Interviewer: A phenylalanine on a beta strand, beside a helix, marks this site on small ribosomal subunit protein bS6 from Trichlorobacter lovleyi. The binder is a nanobody, numbered sequentially along its chain.

The target: MRKYETIFILQPDLAEDDVKSVTDKVQDVVASLKGDFHRLDDWGTRKLAYAIRKFPRGRYYYLRFDGGAQLVAELERRLRLDEKVLRFLSVNITDEPEKKVAERKPVIEAAEAPEAAEAAAE

The starting nanobody: EVQLLESGGGEVQPGGSLRLSCAASGFTFSKRLMSWYRQAPGKQREWVSTILTGGLTYYAESVKGRFTISRDNAKNTLYLQMSSLRAEDTAVYYCATTGPKTMSFRNPSDMAYWGQGTLVTVKP

In silico complex, binder last:
Amino acid sequence: MRKYETIFILQPDLAEDDVKSVTDKVQDVVASLKGDFHRLDDWGTRKLAYAIRKFPRGRYYYLRFDGGAQLVAELERRLRLDEKVLRFLSVNITDEPEKKVAERKPVIEAAEAPEAAEAAAE
Amino acid sequence: EVQLLESGGGEVQPGGSLRLSCAASGFTFSKRLMSWYRQAPGKQREWVSTILTGGLTYYAESVKGRFTISRDNAKNTLYLQMSSLRAEDTAVYYCATTGPKTMSFRNPSDMAYWGQGTLVTVKP
Repeated sequence: MRKYETIFILQPDLAEDDVKSVTDKVQDVVASLKGDFHRLDDWGTRKLAYAIRKFPRGRYYYLRFDGGAQLVAELERRLRLDEKVLRFLSVNITDEPEKKVAERKPVIEAAEAPEAAEAAAE
Repeated sequence: EVQLLESGGGEVQPGGSLRLSCAASGFTFSKRLMSWYRQAPGKQREWVSTILTGGLTYYAESVKGRFTISRDNAKNTLYLQMSSLRAEDTAVYYCATTGPKTMSFRNPSDMAYWGQGTLVTVKP
């Protein structure tokens, strides 16, 4: 099994039931493909450097899980098809030091603008 | 105010069964994961089981196949059905949950709120 992080960004003003539908979906994908769910954090609504689909803000979630490449592929496929999801990014962190993984925090606040803005433009 | 109140603990013979309950109030129960932890005498508190908001369940390896976690969102109640109990299951069992923005478990430090605990004793 490999260690992954997926950050995904939702439209900012979704009803809580719509948010729940996405967060339930990511949990179900991890379980159905026999992954190991570790955490899902609501990092809150944040200003984007550039609007994505005319949304200037997005609601950020951080998902930490273990699994195979097939799980990541299916997760990203489901997120790509969900119109409530503005953007996502998955990172393989299997070779990160244990301490560094445990200390992972919302680094997007500090380094978000260039990466998020570039992705939004594309 | 978040409140968690466990019940159902007691003494049981090896191989026996118990059902623990945890009454919850002060938060939207259906929107929080719920966990059971336990602390045996002289040991650190350890994770037992978690049920997520969508109903998925997770178990510590030591209790898989013997314990079943469940929740009743209409009654704001968390359950732990314990079967095939062993002496090593003797502990104070705690109901716990996170804050509203975090869905992590397996470590006591992941939990923001705790009940008072209910004692389960499996007689030798």

How do they meet?

Designer: That phenylalanine, target F37, touches both CDR2 and CDR3 of the binder. CDR2 also lies against the helix, while CDR3 pairs backbone to backbone with the strand. The structures are modeled, and every binding effect drawn from them is a prediction, not a measurement.

Interviewer: Binder L56 rests on target Q27 and A31, and binder T102 grazes target R39, L40 and D41. Is L56F+T102D tolerated without loss of affinity?

Designer: No, predicted affinity falls steeply, and no reliable pose emerges. The ring may crowd the helix, or target D41 may repel the aspartate, but this variant cannot separate the swaps.

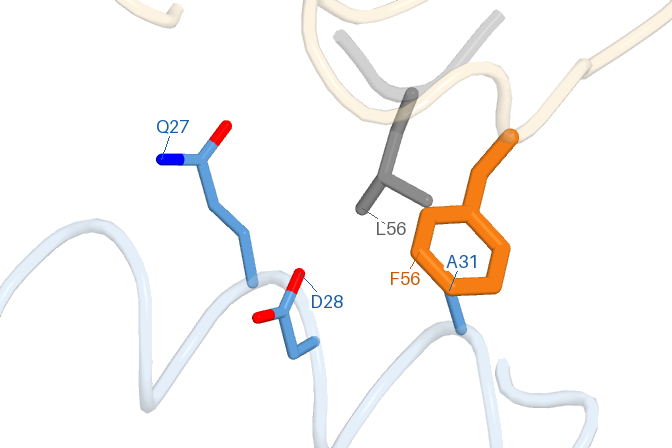
L56F beside target Q27, D28 and A31, with the old side chain gray, the new one orange and target residues blue. Each close-up shows one of several predicted models, with close polar atoms joined by dashes; some don't hold up in repeat predictions, and the text doesn't count them.

Interviewer: Binder M103 lies against target Q27, F37 and L40, sharing a backbone hydrogen bond with L40. Does M103H weaken binding?

Designer: Yes, the predicted loss is large, and the binder's placement becomes uncertain. A polar, rigid ring probably cannot replace a flexible hydrophobic chain in this mostly greasy patch.

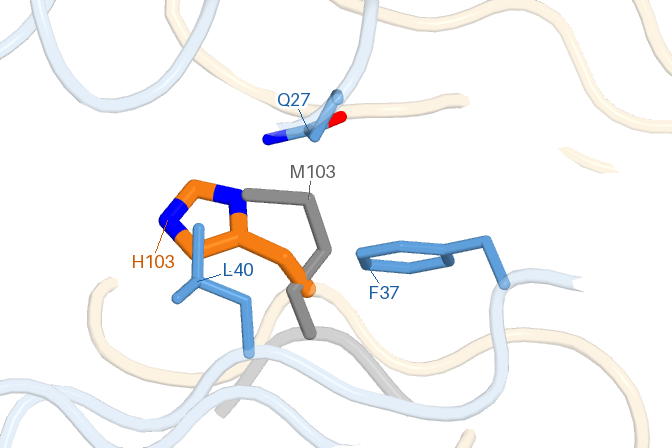
M103H with target Q27, F37 and L40.

Interviewer: Next door, binder S104 sits against target R39. What's the binding outcome of S104N?

Designer: A large predicted reduction. There is no dependable complex to explain it, though asparagine may be too big so close to the strand.

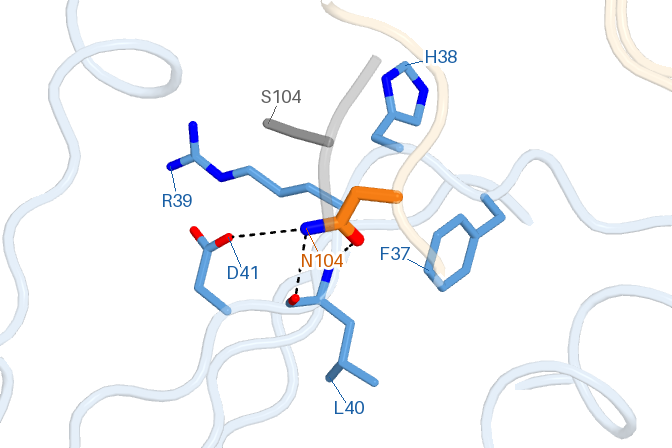
S104N along target residues F37 to D41.

Interviewer: Binder K101 meets target D42 through packing, a backbone hydrogen bond and a salt bridge. Is binding worse or better with K101Y?

Designer: Neither, as modeled, so lysine stays. Tyrosine keeps the backbone bond and packing but gives up the salt bridge, and binder M103 loses touch with target Q27. The charge here seems dispensable.

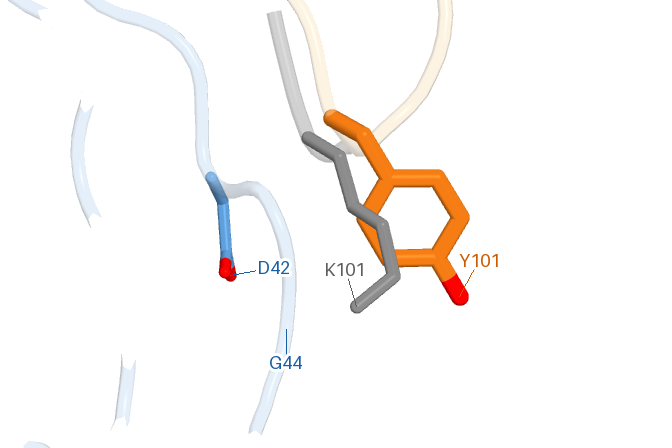
K101Y near target D42 and G44.

Interviewer: Back at binder M103, among target Q27, F37 and L40, is M103Y tolerated?

Designer: No, expected affinity drops sharply, with no trustworthy pose. Since histidine and tyrosine both fare badly, this spot probably needs methionine's slender, adaptable shape.

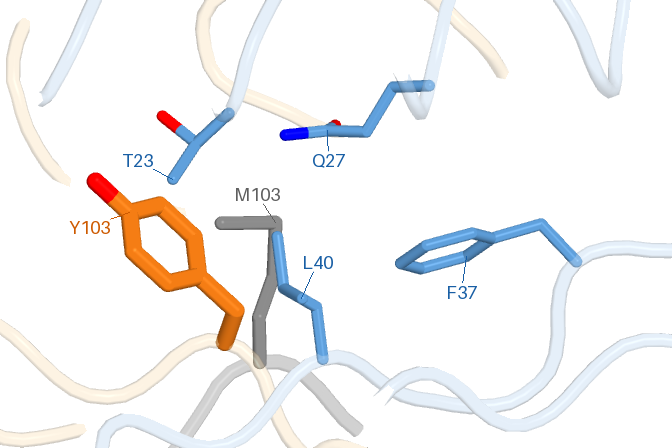
M103Y with target T23, Q27, F37 and L40.

Interviewer: Binder R106 forms a salt bridge with target D36 and a hydrogen bond to the target's F37 backbone. Does R106Q weaken binding?

Designer: Yes, severely in the prediction, and the docking is left unresolved. Glutamine can donate hydrogen bonds, but it lacks the charge and reach that likely secure this end of CDR3.

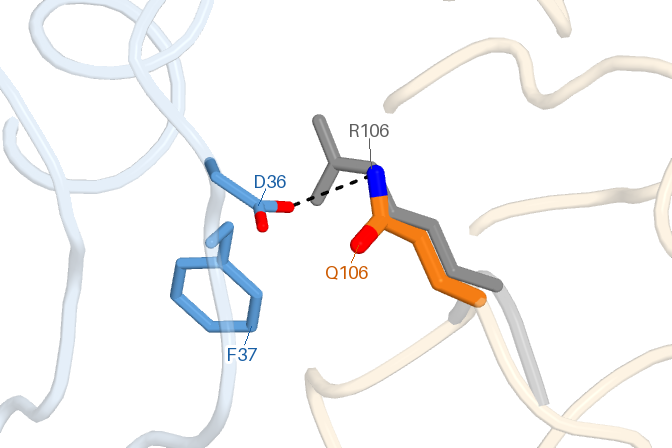
R106Q near target D36 and F37, with the old binder laid onto the new pose.

Interviewer: In CDR1, binder K31 only brushes target E16. What does K31N do to binding?

Designer: It brings a predicted improvement, making this the best design so far. Asparagine just skims target K20. Elsewhere, binder T53 gains a hydrogen bond to target Q27, while binder Y58 leaves target F37. Removing a positive charge near K20 may help, but such faint contacts don't settle the cause.

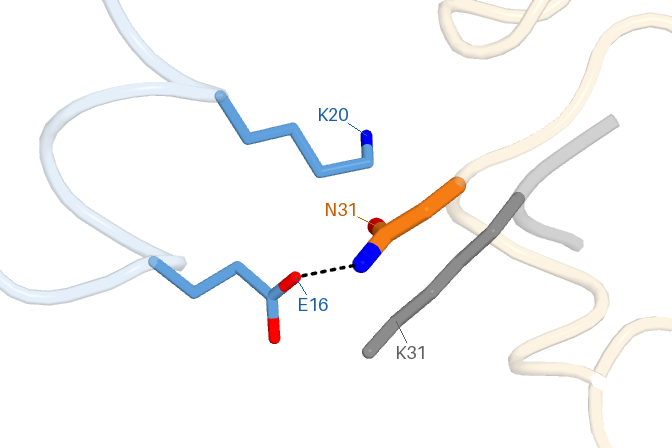
K31N with target E16 and K20.

Interviewer: With N31 carried forward, binder K101 still has its packing and backbone bond with target D42. Is binding worse or better with K101R?

Designer: Neither; computed binding is about level, so the swap is set aside. Arginine adds hydrogen bonds to the backbone of target D42 and W43, which may only repay the cost of displacing water.

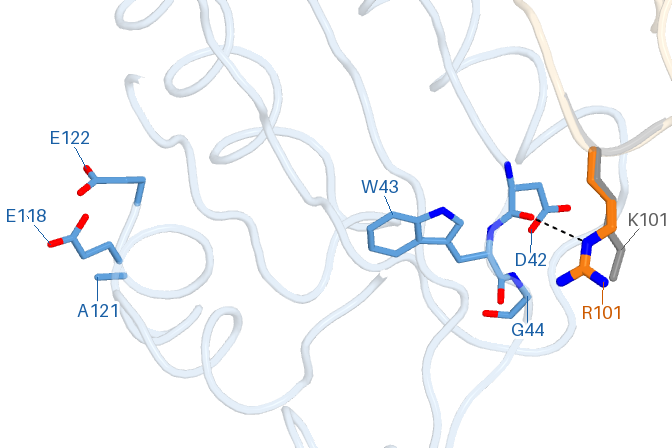
K101R with target residues including D42, W43 and G44.

Interviewer: In CDR2, binder G54 hardly reaches target D24 and Q27. Is G54Y tolerated without loss of affinity?

Designer: Yes, with predicted affinity unchanged, so glycine remains. Tyrosine lies across target D24, Q27 and D28, and its backbone bonds to Q27. Binder Y58 returns to target F37, and binder K101 regains its salt bridge. Covering acidic groups with a ring may cost as much as the added contact gains.

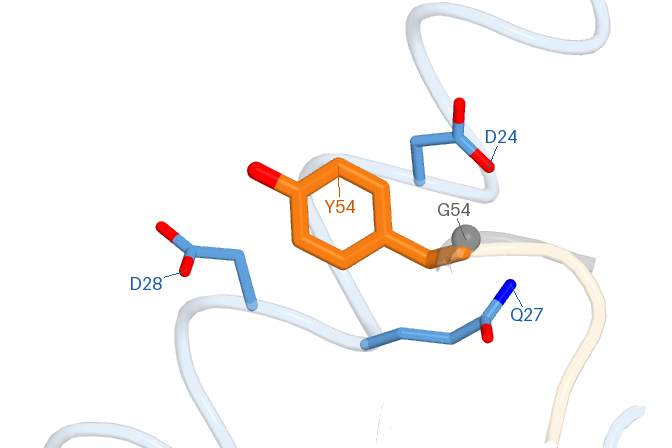
G54Y against target D24, Q27 and D28.

Interviewer: Binder N31 skims target K20, and binder K101 pairs with target D42. Does N31Q+K101R weaken binding?

Designer: No, modeled binding looks unaffected, and the pair is not kept. Glutamine finds no lasting partner, while arginine preserves the D42 pairing. Binder Y58 picks up target F37, but binder L52 and T53 lose their contacts with target Q27, perhaps an even trade.

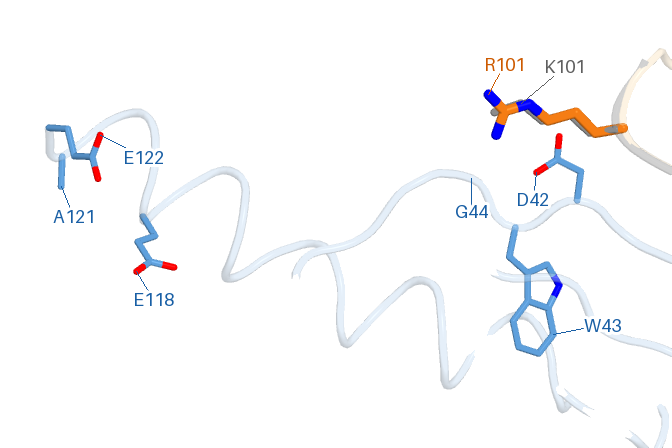
The K101R swap of this pair, with target residues including D42, W43 and G44.

Interviewer: What's the outcome of G54S+K101R, changing the binder glycine near target D24 and Q27 and the lysine on target D42?

Designer: An improvement in predicted binding, and both swaps join the best design so far. Serine nestles against D24 and Q27, bonding to them through its backbone and to Q27 through its hydroxyl. Arginine adds a bond to the D42 backbone. Since K101R alone is neutral, serine is the likelier contributor.

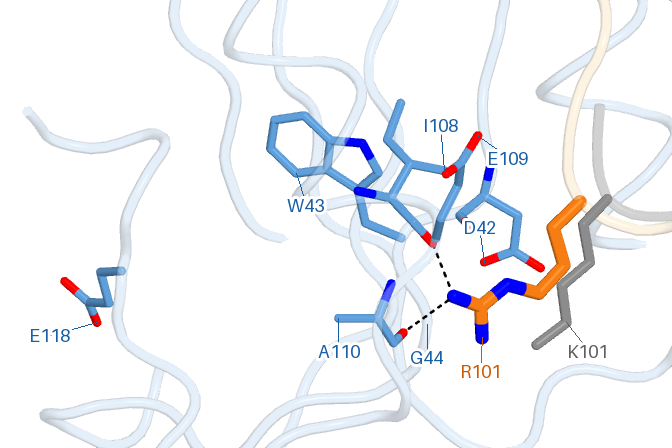
K101R in the variant with G54S, near target residues including D42, W43 and G44.

Interviewer: Binder T102 makes only glancing contact with target R39, L40 and D41. Is binding worse or better with T102R?

Designer: Neither, by prediction, so threonine stays. Arginine forms a salt bridge with D41 and, along with binder R101, reaches the target's C-terminal tail. But it also approaches the positive R39. Repulsion may cancel attraction, and a probably mobile tail would offer little grip.

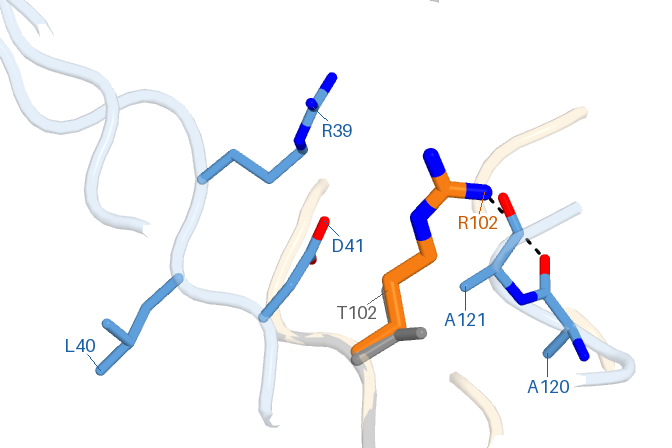
T102R with target R39, L40, D41, A120 and A121.

Interviewer: Binder L56 leans on target Q27 and A31. Is L56V tolerated?

Designer: Yes, and predicted affinity even improves, so V56 is carried forward. Valine touches only A31, while binder S54 gains a hydrogen bond to target D28 and binder M103 settles against target Q27. The shorter side chain may let its neighbors fit the helix more closely.

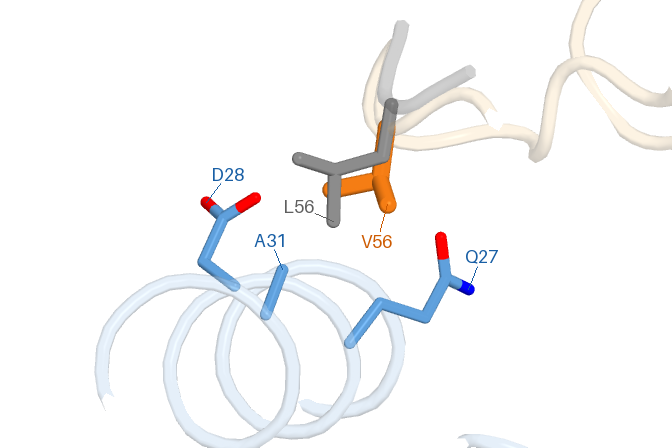
L56V beside target Q27, D28 and A31.

Interviewer: Binder S54 now bonds to target D24, Q27 and D28, while binder T102 still grazes the strand. Does S54G+T102V weaken binding?

Designer: Yes, it is predicted to. Glycine retains only the backbone bonds to D24 and Q27, and valine stays as peripheral as threonine. New contacts from binder N31 to target E16 and binder V56 to target Q27 don't compensate. I suspect the lost serine, though the pair alone cannot show that.

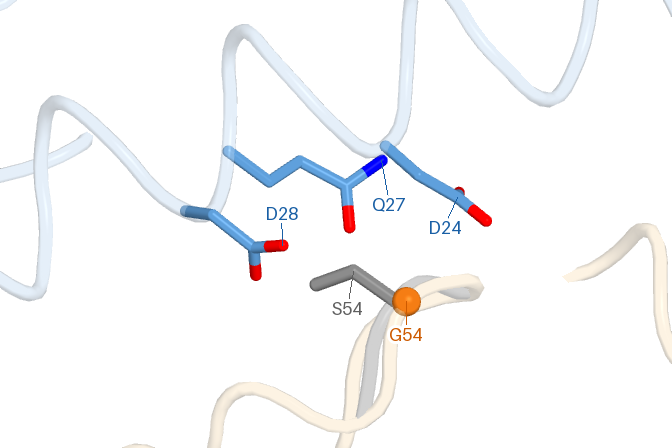
The S54G swap of this pair, with target D24, Q27 and D28.

Interviewer: What's the binding outcome of S54G alone, at that same contact with the helix?

Designer: A predicted reduction, which isolates the serine's contribution. The backbone bonds survive, but the hydroxyl's bonds vanish, and binder M103 slips off target Q27 and F37. Serine seems both to grip the helix and to steady the nearby packing.

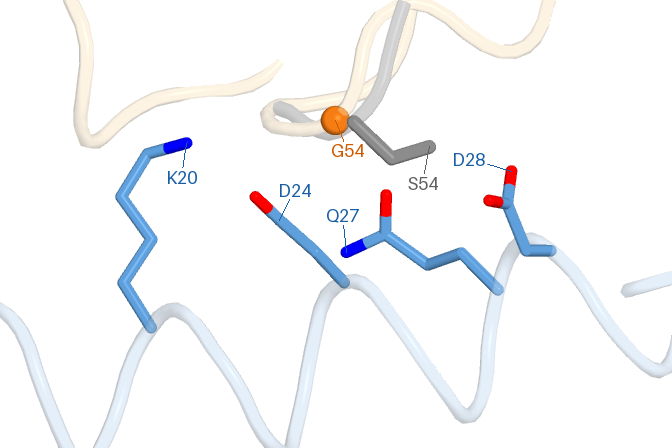
S54G with target K20, D24, Q27 and D28.

Interviewer: In the best design so far, binder R106 still holds target D36 and the F37 backbone. Is binding worse or better with R106N?

Designer: Worse, as computed. Asparagine makes no stable contact, and binder S54 loses its bond to target D28, although binder S104 gains one to the target's H38 backbone. As with glutamine, a shorter neutral amide appears a poor substitute for arginine.

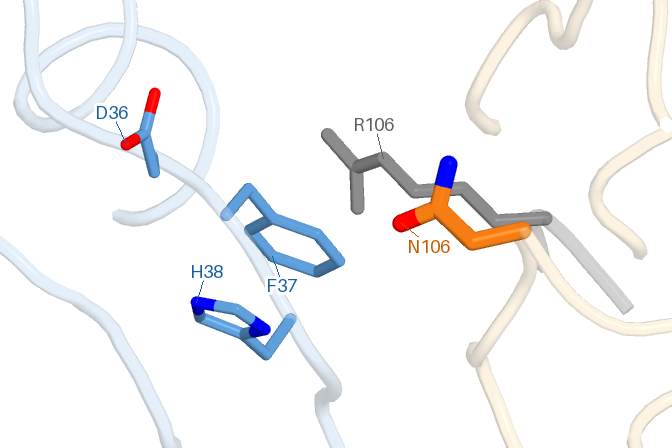
R106N near target D36, F37 and H38.

Interviewer: Take binder S54, bonded to target D24, Q27 and D28, and binder T102, at the fringe of the strand. Is S54R+T102Y tolerated?

Designer: No, predicted affinity is lost. Arginine forms salt bridges with D24 and D28 but comes close to target K20, and tyrosine rests on target D41. Binder T53 loses its bonds to K20 and D24, and binder L52 leaves Q27. Bulk and like charge may unsettle CDR2, but either swap could be responsible.

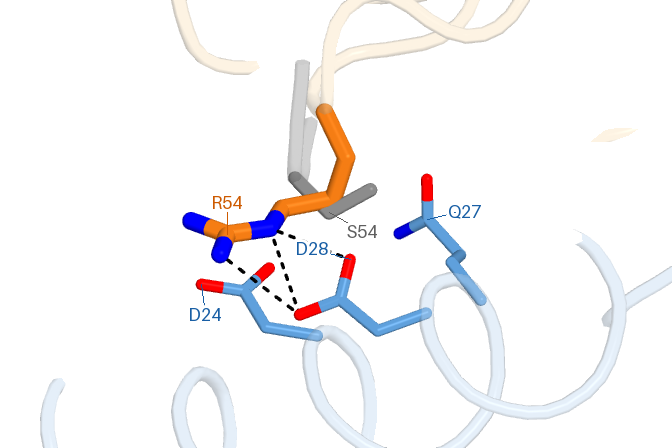
The S54R swap of this pair, with target D24, Q27 and D28.

Interviewer: Binder F105 presses against target F37. Does F105V weaken binding?

Designer: No, expected binding is about the same, and phenylalanine stays. Valine still touches F37 and adds a backbone bond with target H38, and binder D110 forms a salt bridge with target R39. Binder S54 and R101 lose some hydrogen bonding. An aromatic ring appears optional here.

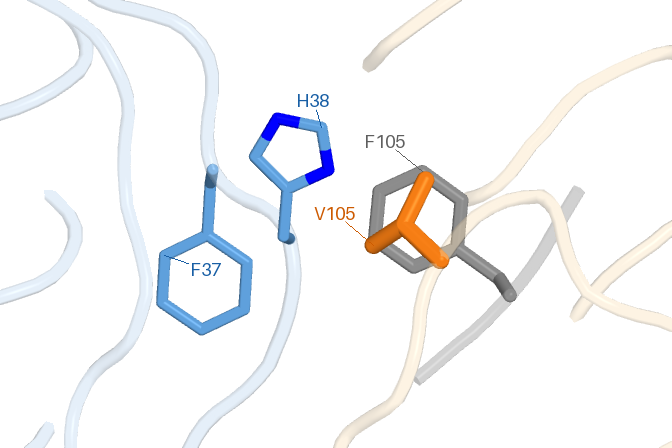
F105V with target F37 and H38.

Interviewer: Which design ranks highest overall?

Designer: The one carrying K31N+G54S+L56V+K101R. It is predicted to bind far better than the start, with a confidently modeled interface.

Its sequence: EVQLLESGGGEVQPGGSLRLSCAASGFTFSNRLMSWYRQAPGKQREWVSTILTSGVTYYAESVKGRFTISRDNAKNTLYLQMSSLRAEDTAVYYCATTGPRTMSFRNPSDMAYWGQGTLVTVKP

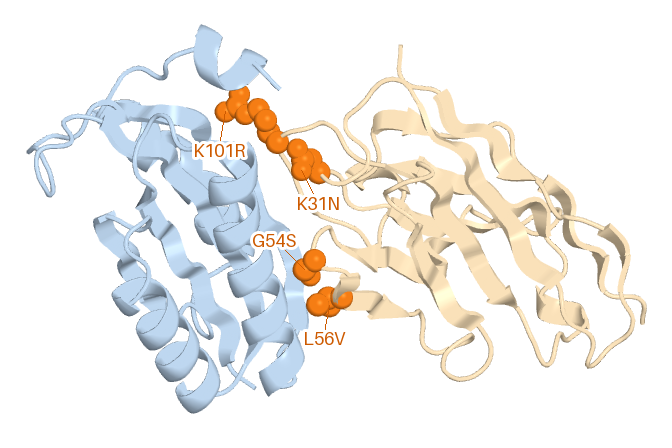
The whole final complex, with the target pale blue, the binder pale orange and the side chains of K31N, G54S, L56V and K101R as orange spheres.

Interviewer: So what does this target want from a binder?

Designer: Along the strand, the predictions favor a CDR3 whose backbone pairs with target L40 and D42. They favor flexible methionine at binder 103 against target F37 and L40, small serine at binder 104, and arginine at binder 106 reaching target D36. They disfavor histidine or tyrosine at 103, asparagine at 104 and neutral amides at 106. Binder positions 101 and 105 are more forgiving, and a new salt bridge from 102 brings no predicted gain.

Along the helix, they favor compact CDR2 side chains: serine at binder 54 to bond with target D24, Q27 and D28, and valine at binder 56 against target A31. In CDR1, asparagine is preferred to lysine at 31, for less clear reasons. Avoid adding bulk just to make more contacts, because on this polar helix the predictions reward a close fit and well-placed hydrogen bonds.